# Designing a minibinder against a Deinococcus DUF6960 protein

The target is a DUF6960 family protein from Deinococcus, or possibly one domain of it.

Target sequence: MEKVRRFGLYPWFEEHGVHLVHSDDLDAWRALGPYGRVFELLGEEGEYLALGYGDQIFWVRPELWRELRDVPFGVGDRVQTQDRIEGIIYEALWHHQHEQAFYLILKQGRRTTKRYSKYDLT

Starting binder: MNFLAAFSDEEVRRIFLFLRRELRRLIRKEKESGLSEEEEEYYEIVRRWFKAFAKEYFERRRQ

Co-folded model of the target and the binder:
Amino acid sequence: MEKVRRFGLYPWFEEHGVHLVHSDDLDAWRALGPYGRVFELLGEEGEYLALGYGDQIFWVRPELWRELRDVPFGVGDRVQTQDRIEGIIYEALWHHQHEQAFYLILKQGRRTTKRYSKYDLT
Amino acid sequence: MNFLAAFSDEEVRRIFLFLRRELRRLIRKEKESGLSEEEEEYYEIVRRWFKAFAKEYFERRRQ
């Protein structure tokens, strides 16, 4: 049986209301700045979705969730570039014009700035 | 993780919920009054275990 990972966007601004985010998660949510980030949907619990972004998990109400298709990777994933360098994804972002995710990776613990698409990684 | 495989589904759920509660308590305490050095060390331990158990908890529910 195949495990299917689900990814999406949560385009939240303050005007949407703080009630959409669990109160205990709100400060971390604001510090992250959720707009434009690609979250992993880890599951549902009560009235909330559990959204993962690397080491962080946020409980949010489902109203703003926009599920994406064809997103194979998320923050925290160990990946390899086309030149066979291993890295760990530290940012997963949505490119609105290209309608695809792009990634930033850590190489040997150092943040790099090259933007990778799913086609650049395995 | 291999060592989390030894825990039953119920044990994983209970530990996950405990760690989430502890993490939320420590976040509130930091906001209200700050954390001691001991509490900061505890917070980092809780955060690390929370990540591991949260991943395992949701993984088991997808099956």

All structures and binding effects described here are computed, and none has been measured.

## Contacts on both binder helices

The first variant is L17→I/F58→Q. In the starting binder, L17 on helix 1 only grazes target E45, while F58 on helix 2 rests against target L42, G43, A50 and W59. Predicted binding after these mutations is weaker, so the starting design stays. The variant cannot be placed reliably on the target. A polar amide probably suits this greasy patch poorly, although L17→I may also contribute.

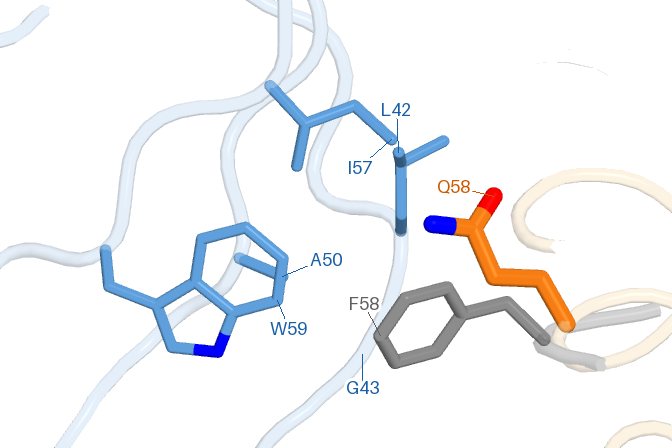
F58→Q overlaid on the earlier pose near target L42, G43, A50, I57 and W59, with the old side chain gray, the new one orange and target residues blue. In every panel, a dashed line is a polar contact in that particular model; only those that persist from model to model count as bonds in the text.

R28→H replaces a helix 1 arginine that forms a salt bridge with target D24. Relative to the best design so far, the variant is predicted to be a poorer binder and is dropped. Its position on the target is uncertain. Histidine, shorter and mostly neutral, is probably a poor partner for the aspartate.

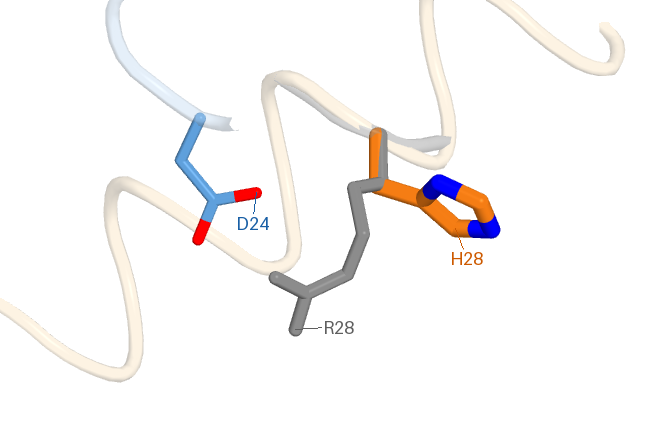
R28→H overlaid on the earlier pose beside target D24.

F50→Y adds a hydroxyl to a helix 2 ring that lies against target I57 and W59. The mutation appears highly favorable to modelled binding, and the variant becomes the best design so far. Y50 keeps the I57 contact and hydrogen-bonds to W59. Binder K51 also settles against target L42 and I57, while binder R24 loses its salt bridge to target D25. Tyrosine likely succeeds by adding a directional bond while preserving aromatic packing.

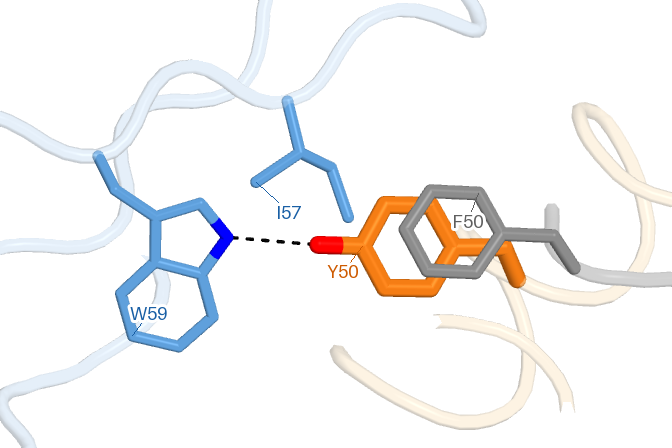
F50→Y beside target I57 and W59.

K31→G removes the helix 1 side chain that pairs with target D27. It would seem to leave predicted affinity much lower, and K31 stays. No dependable bound arrangement emerges. Glycine cannot form the salt bridge and may also loosen the helix.

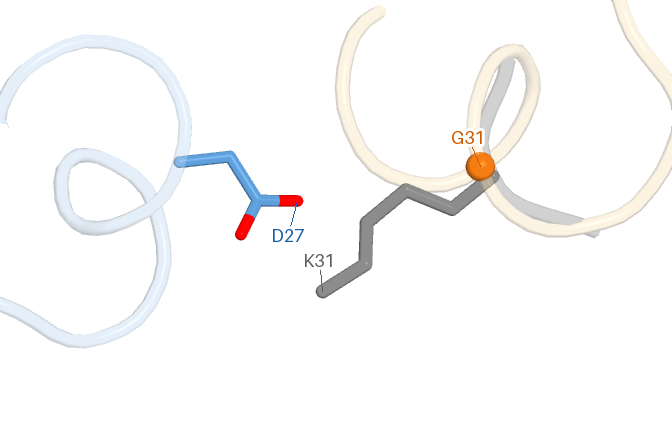
K31→G overlaid on the earlier pose beside target D27.

## The C-terminal end of helix 2

In L26→G/R62→A, the helix 1 leucine has no persistent target contact, and the helix 2 arginine hydrogen-bonds to the backbone of target L42. With both mutations, recognition is expected to improve, and the pair is carried forward. Neither new residue touches the target consistently. The contacts do not explain the gain, and neither mutation can be credited alone.

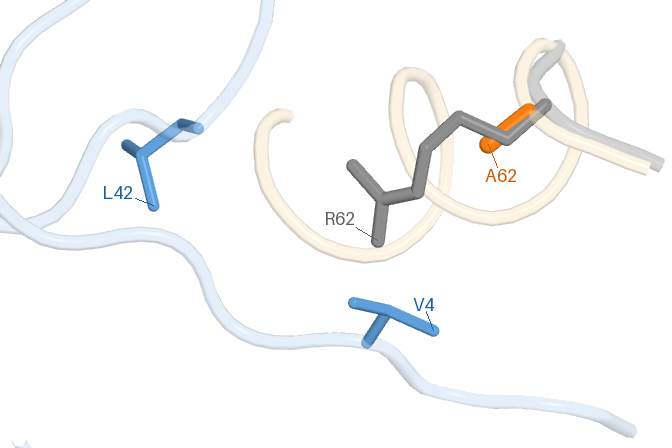
R62→A near target V4 and L42.

Y57→M/E59→A alters binder Y57, which hydrogen-bonds to target E45, and binder E59, which lies against target K3 in a salt bridge. Computed binding is much weaker, and the pair is rejected. M57 only brushes E45, A59 touches K3 without a charge to offer, and binder K51 leaves target L42. The lost polar interactions are a likely cause, though their shares cannot be separated.

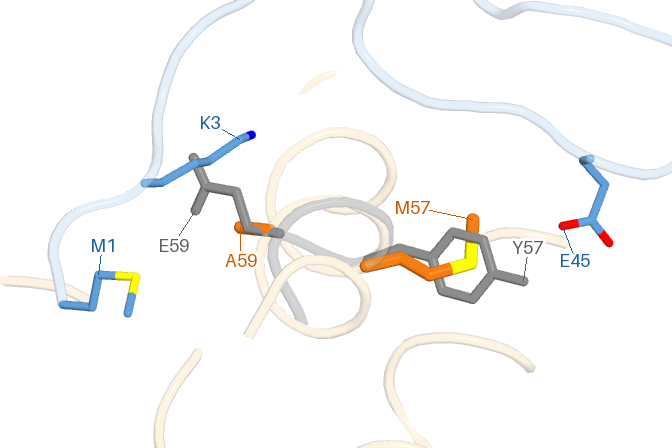
E59→A and Y57→M near target M1, K3 and E45.

Y50→F/F58→V changes the binder tyrosine that meets target I57 and W59, along with the phenylalanine now covering target L42, G43, E44, A50 and W59. The result is a far poorer predicted binder than the best design so far, and it is discarded. The model finds no reliable placement. Reversing the earlier gain at position 50 probably hurts, and valine may be too small to cover the patch.

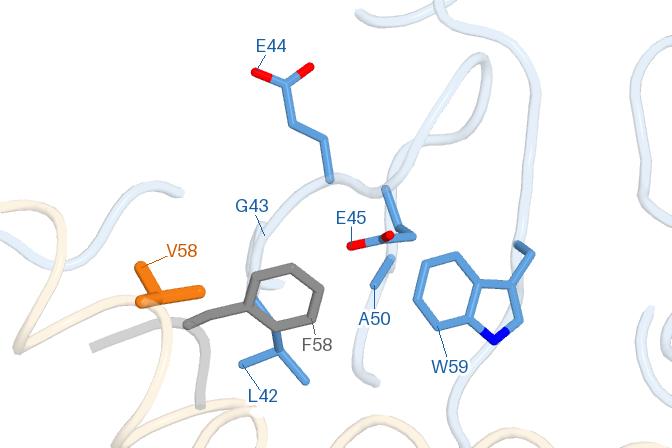
F58→V beside target L42, G43, E44, E45, A50 and W59.

R61→K exchanges the binder arginine that hydrogen-bonds to the backbone of target E44. It seems inconsequential for predicted binding, so R61 remains. Lysine keeps that bond and forms a salt bridge with target E45, which binder Y57 now also packs against. Binder R20 loses its own bridge to E45, so the acid may simply have traded partners.

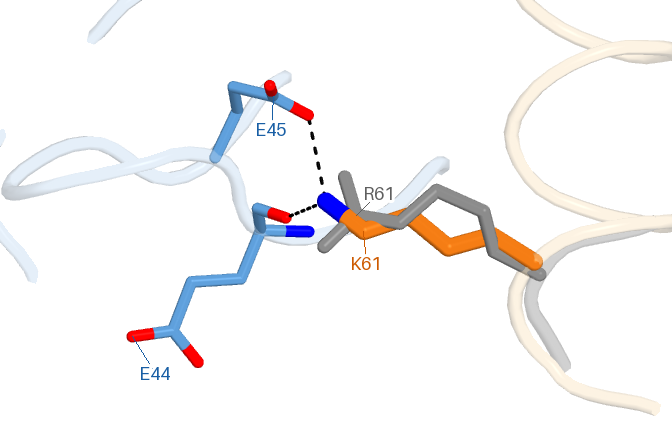
R61→K beside target E44 and E45.

## Helix 2 along the target's strands and loop

K51→L replaces a binder lysine that leans on target L42 and I57 and hydrogen-bonds to the backbone of target G54. This leaves computed affinity about where it was and is not adopted. Leucine retains only the I57 contact, suggesting that the lysine's other interactions add little net benefit.

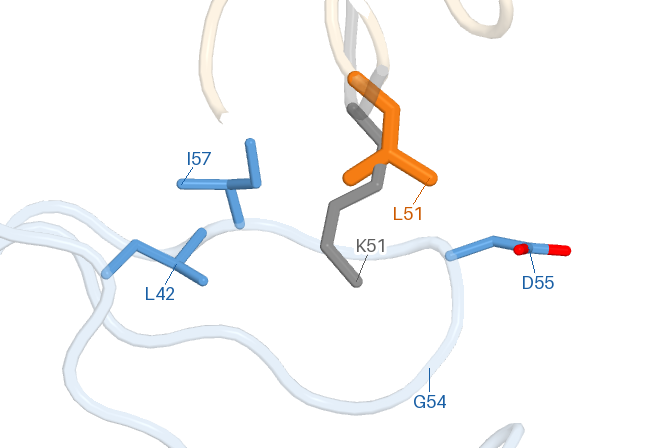
K51→L near target L42, G54, D55 and I57.

F58→L acts alone on the binder ring spanning target L42, G43, E44, A50 and W59. Should this mutation be made, recognition is predicted to deteriorate, so F58 stays. Leucine reaches L42, G43 and W59 but misses E44 and A50. Together with the glutamine and valine variants, this suggests that the patch needs a broad ring as well as hydrophobicity.

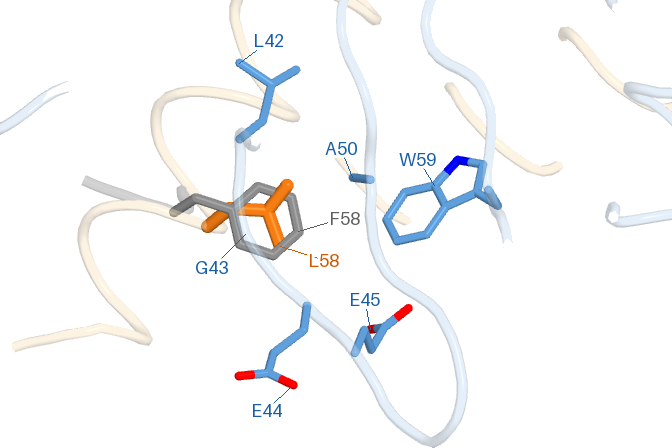
F58→L beside target L42, G43, E44, E45, A50 and W59.

R47→T/R61→Q removes binder arginines that respectively lie against target D55 and bond to the backbone of target E44. Modelled binding afterward is far weaker, and both arginines are kept. T47 makes no lasting contact, and Q61 only skims E44 and E45. Binder K51 leaves target L42 and I57 for a salt bridge with D55, and binder R20 loses target E45. Removing long, positive side chains from beside an acidic surface plausibly explains the decline.

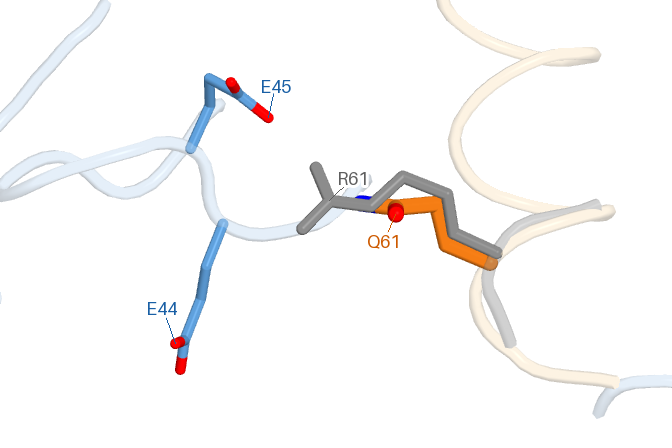
R61→Q beside target E44 and E45.

## Helix 1 and the target's acidic residues

R20→K changes a binder arginine that pairs with target E45 and rests on target W59. It yields a poorer predicted binder than the best design so far and is set aside. Lysine keeps W59 but loses E45. Binder Y57 and R61 make new contacts with E45, and binder R24 pairs with target D24, without making up the difference. Arginine's longer reach and flat tip may let it serve both partners at once.

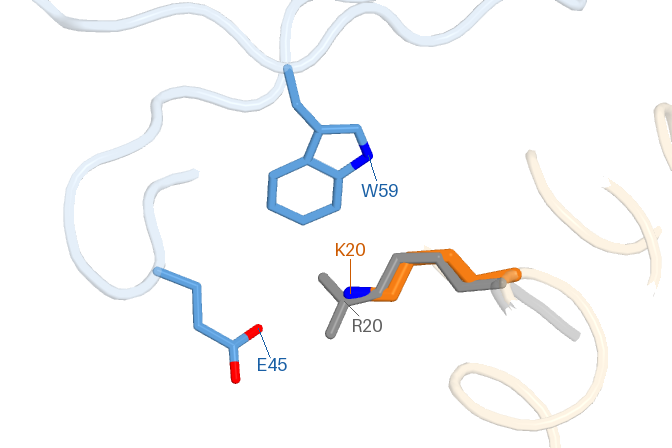
R20→K beside target E45 and W59.

R24→K makes the same exchange where the binder presses against target H22 and D24. It appears strongly unfavorable to computed binding and is not retained. With no trustworthy model of the complex, the reason is tentative: the charge is unchanged, so arginine's shape may be what matters.

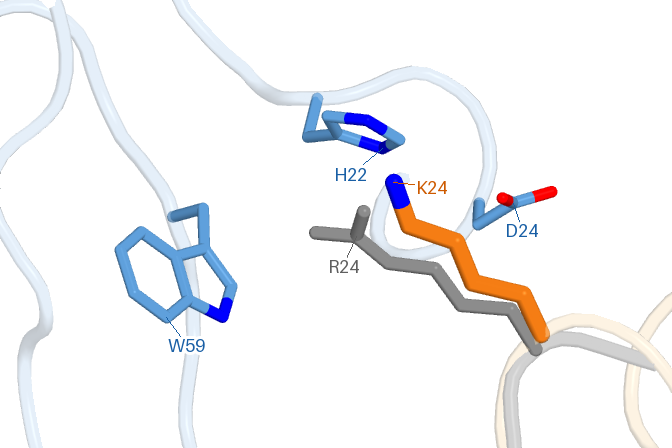
R24→K overlaid on the earlier pose near target H22, D24 and W59.

F16→V/R20→K alters binder residues that both lie on target W59, with R20 also pairing with target E45. The pair leaves predicted affinity much lower and is dropped. The binder shifts: V16 hardly reaches W59, binder L17 moves onto it, and K20 keeps W59 while turning to target H22, D24 and D25. Binder R28 and K31 lose their salt bridges, although binder R24 gains one with D24. Because R20→K alone costs less, the missing ring probably adds to the damage.

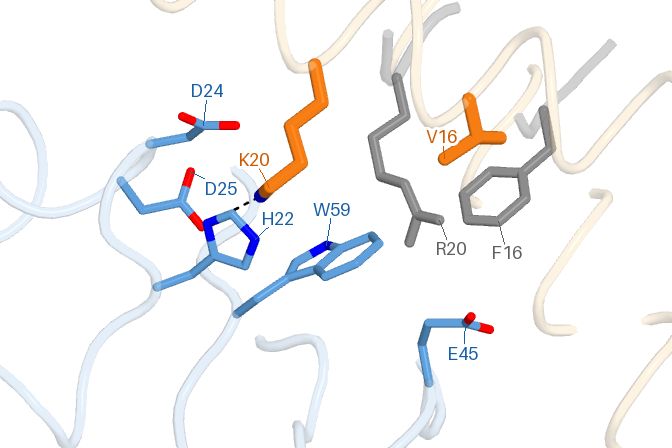
R20→K and F16→V near target H22, D24, D25, E45 and W59.

R61→H revisits the helix 2 residue bonded to the backbone of target E44. With histidine here, recognition is expected to worsen, and R61 stays. H61 has no sustained target contact. Since lysine is tolerated, this position seems to need a long, positively charged hydrogen-bond donor.

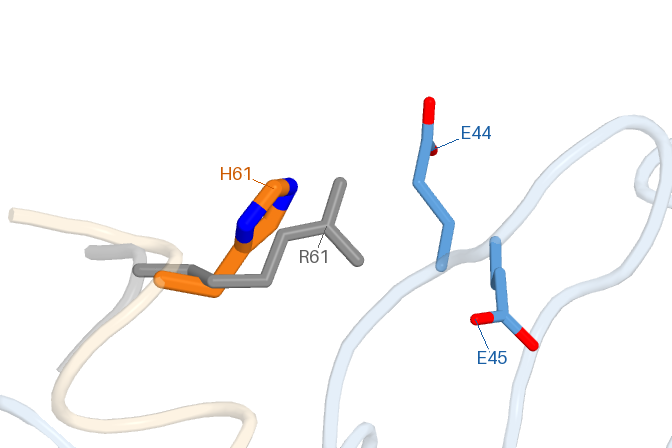
R61→H beside target E44 and E45.

F16→R/K31→N replaces the binder's ring on target W59 and its lysine paired with target D27. Predicted binding is much weaker, and neither mutation is kept. The variant has no well-defined position on the target. Both changes remove features that earlier variants suggest are useful, so either could be responsible.

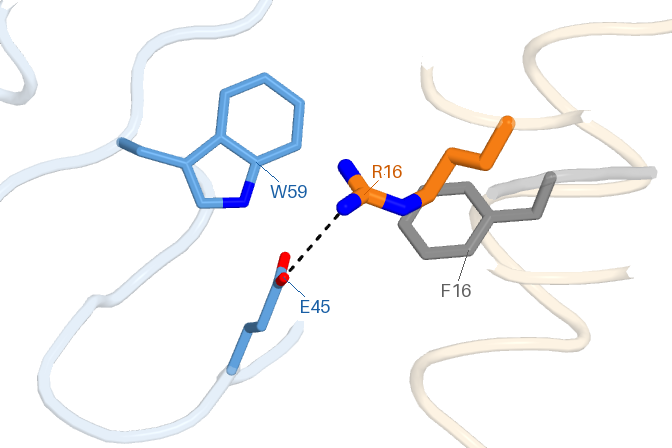
F16→R near target E45 and W59.

## Helix 2 around target D55, I57 and K3

R47→Y/E59→W puts aromatics where the binder's arginine touches target D55 and its glutamate pairs with target K3. Against the best design so far, this is a far poorer binder in the model and is rejected. Y47 hydrogen-bonds to the D55 backbone, and W59 of the binder lies against K3 without a salt bridge. Among other rearrangements, binder R20 loses target E45, and binder K51 loses target L42 and G54. The new contacts apparently cannot replace charge complementarity.

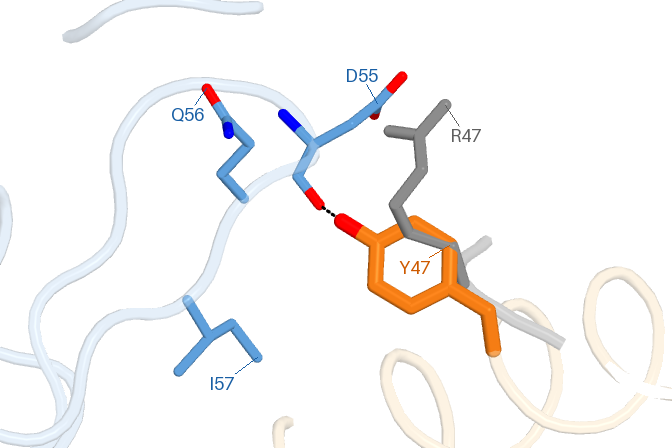
R47→Y near target D55, Q56 and I57.

Y50→V/A54→F removes the binder tyrosine engaging target I57 and W59 and enlarges a binder alanine that just reaches I57. The combination seems very unfavorable to predicted binding and is discarded. No convincing complex results. Valine cannot supply the tyrosine's hydrogen bond, and the new ring may crowd the interface.

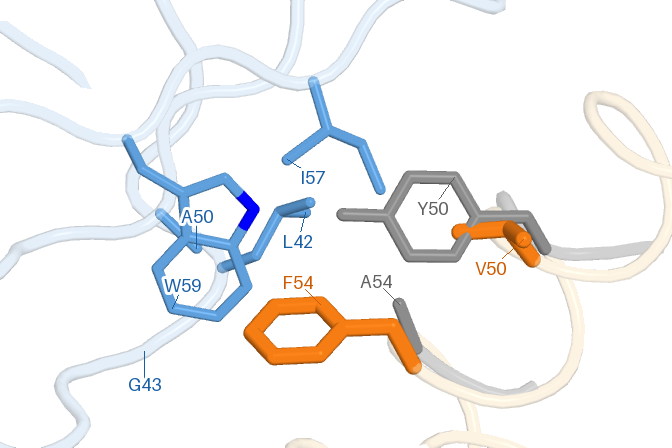
A54→F and Y50→V overlaid on the earlier pose near target L42, G43, A50, I57 and W59.

K51→P replaces the binder lysine contacting target L42, I57 and the G54 backbone. It would seem to leave computed affinity higher, and it is carried forward. P51 rests on target D55, while binder K55 takes over the L42 contact and the G54 hydrogen bond. Binder R28 gains packing against target D24, and binder F58 loses target E44. Proline usually disturbs helices, but here it may adjust the backbone usefully, which leucine would not be expected to do.

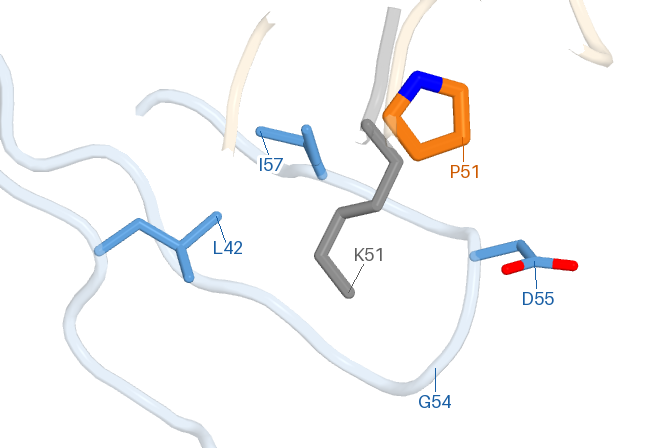
K51→P near target L42, G54, D55 and I57.

## What the target wants from a binder

The best design overall carries L26→G/F50→Y/K51→P/R62→A. It has a confidently modelled interface and is predicted to bind far better than the starting design.

Final binder: MNFLAAFSDEEVRRIFLFLRRELRRGIRKEKESGLSEEEEEYYEIVRRWYPAFAKEYFERRAQ

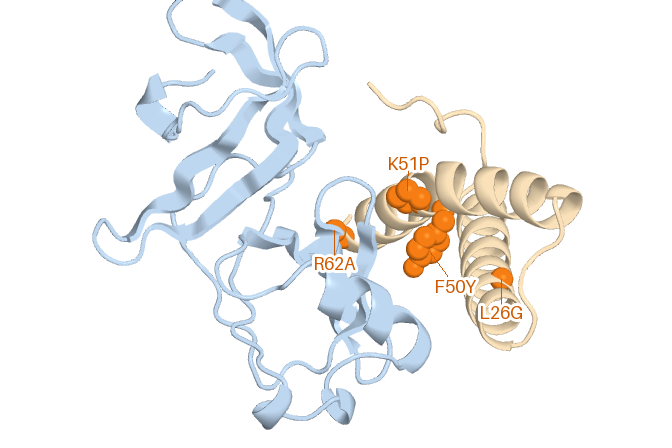
The final complex, with the target pale blue, the binder pale orange and side chains that differ from the start as orange spheres.

The predictions favor aromatic binder residues around target W59: F58 covering target L42, G43 and A50, Y50 combining packing on target I57 with a hydrogen bond to W59, and probably F16.

Around these rings, they favor long, positive binder side chains facing the target's acids: R20 at E45, R24 and R28 at D24, K31 at D27, and arginine or lysine at position 61 by the E44 backbone. Binder R47, Y57 and E59 also look worth keeping, although they were changed only in pairs. Binder position 51 is more permissive, with proline the best residue tried.

The predictions argue against shrinking the aromatic side chains, removing charges that complement the target, or assuming that lysine can replace arginine at binder positions 20 and 24.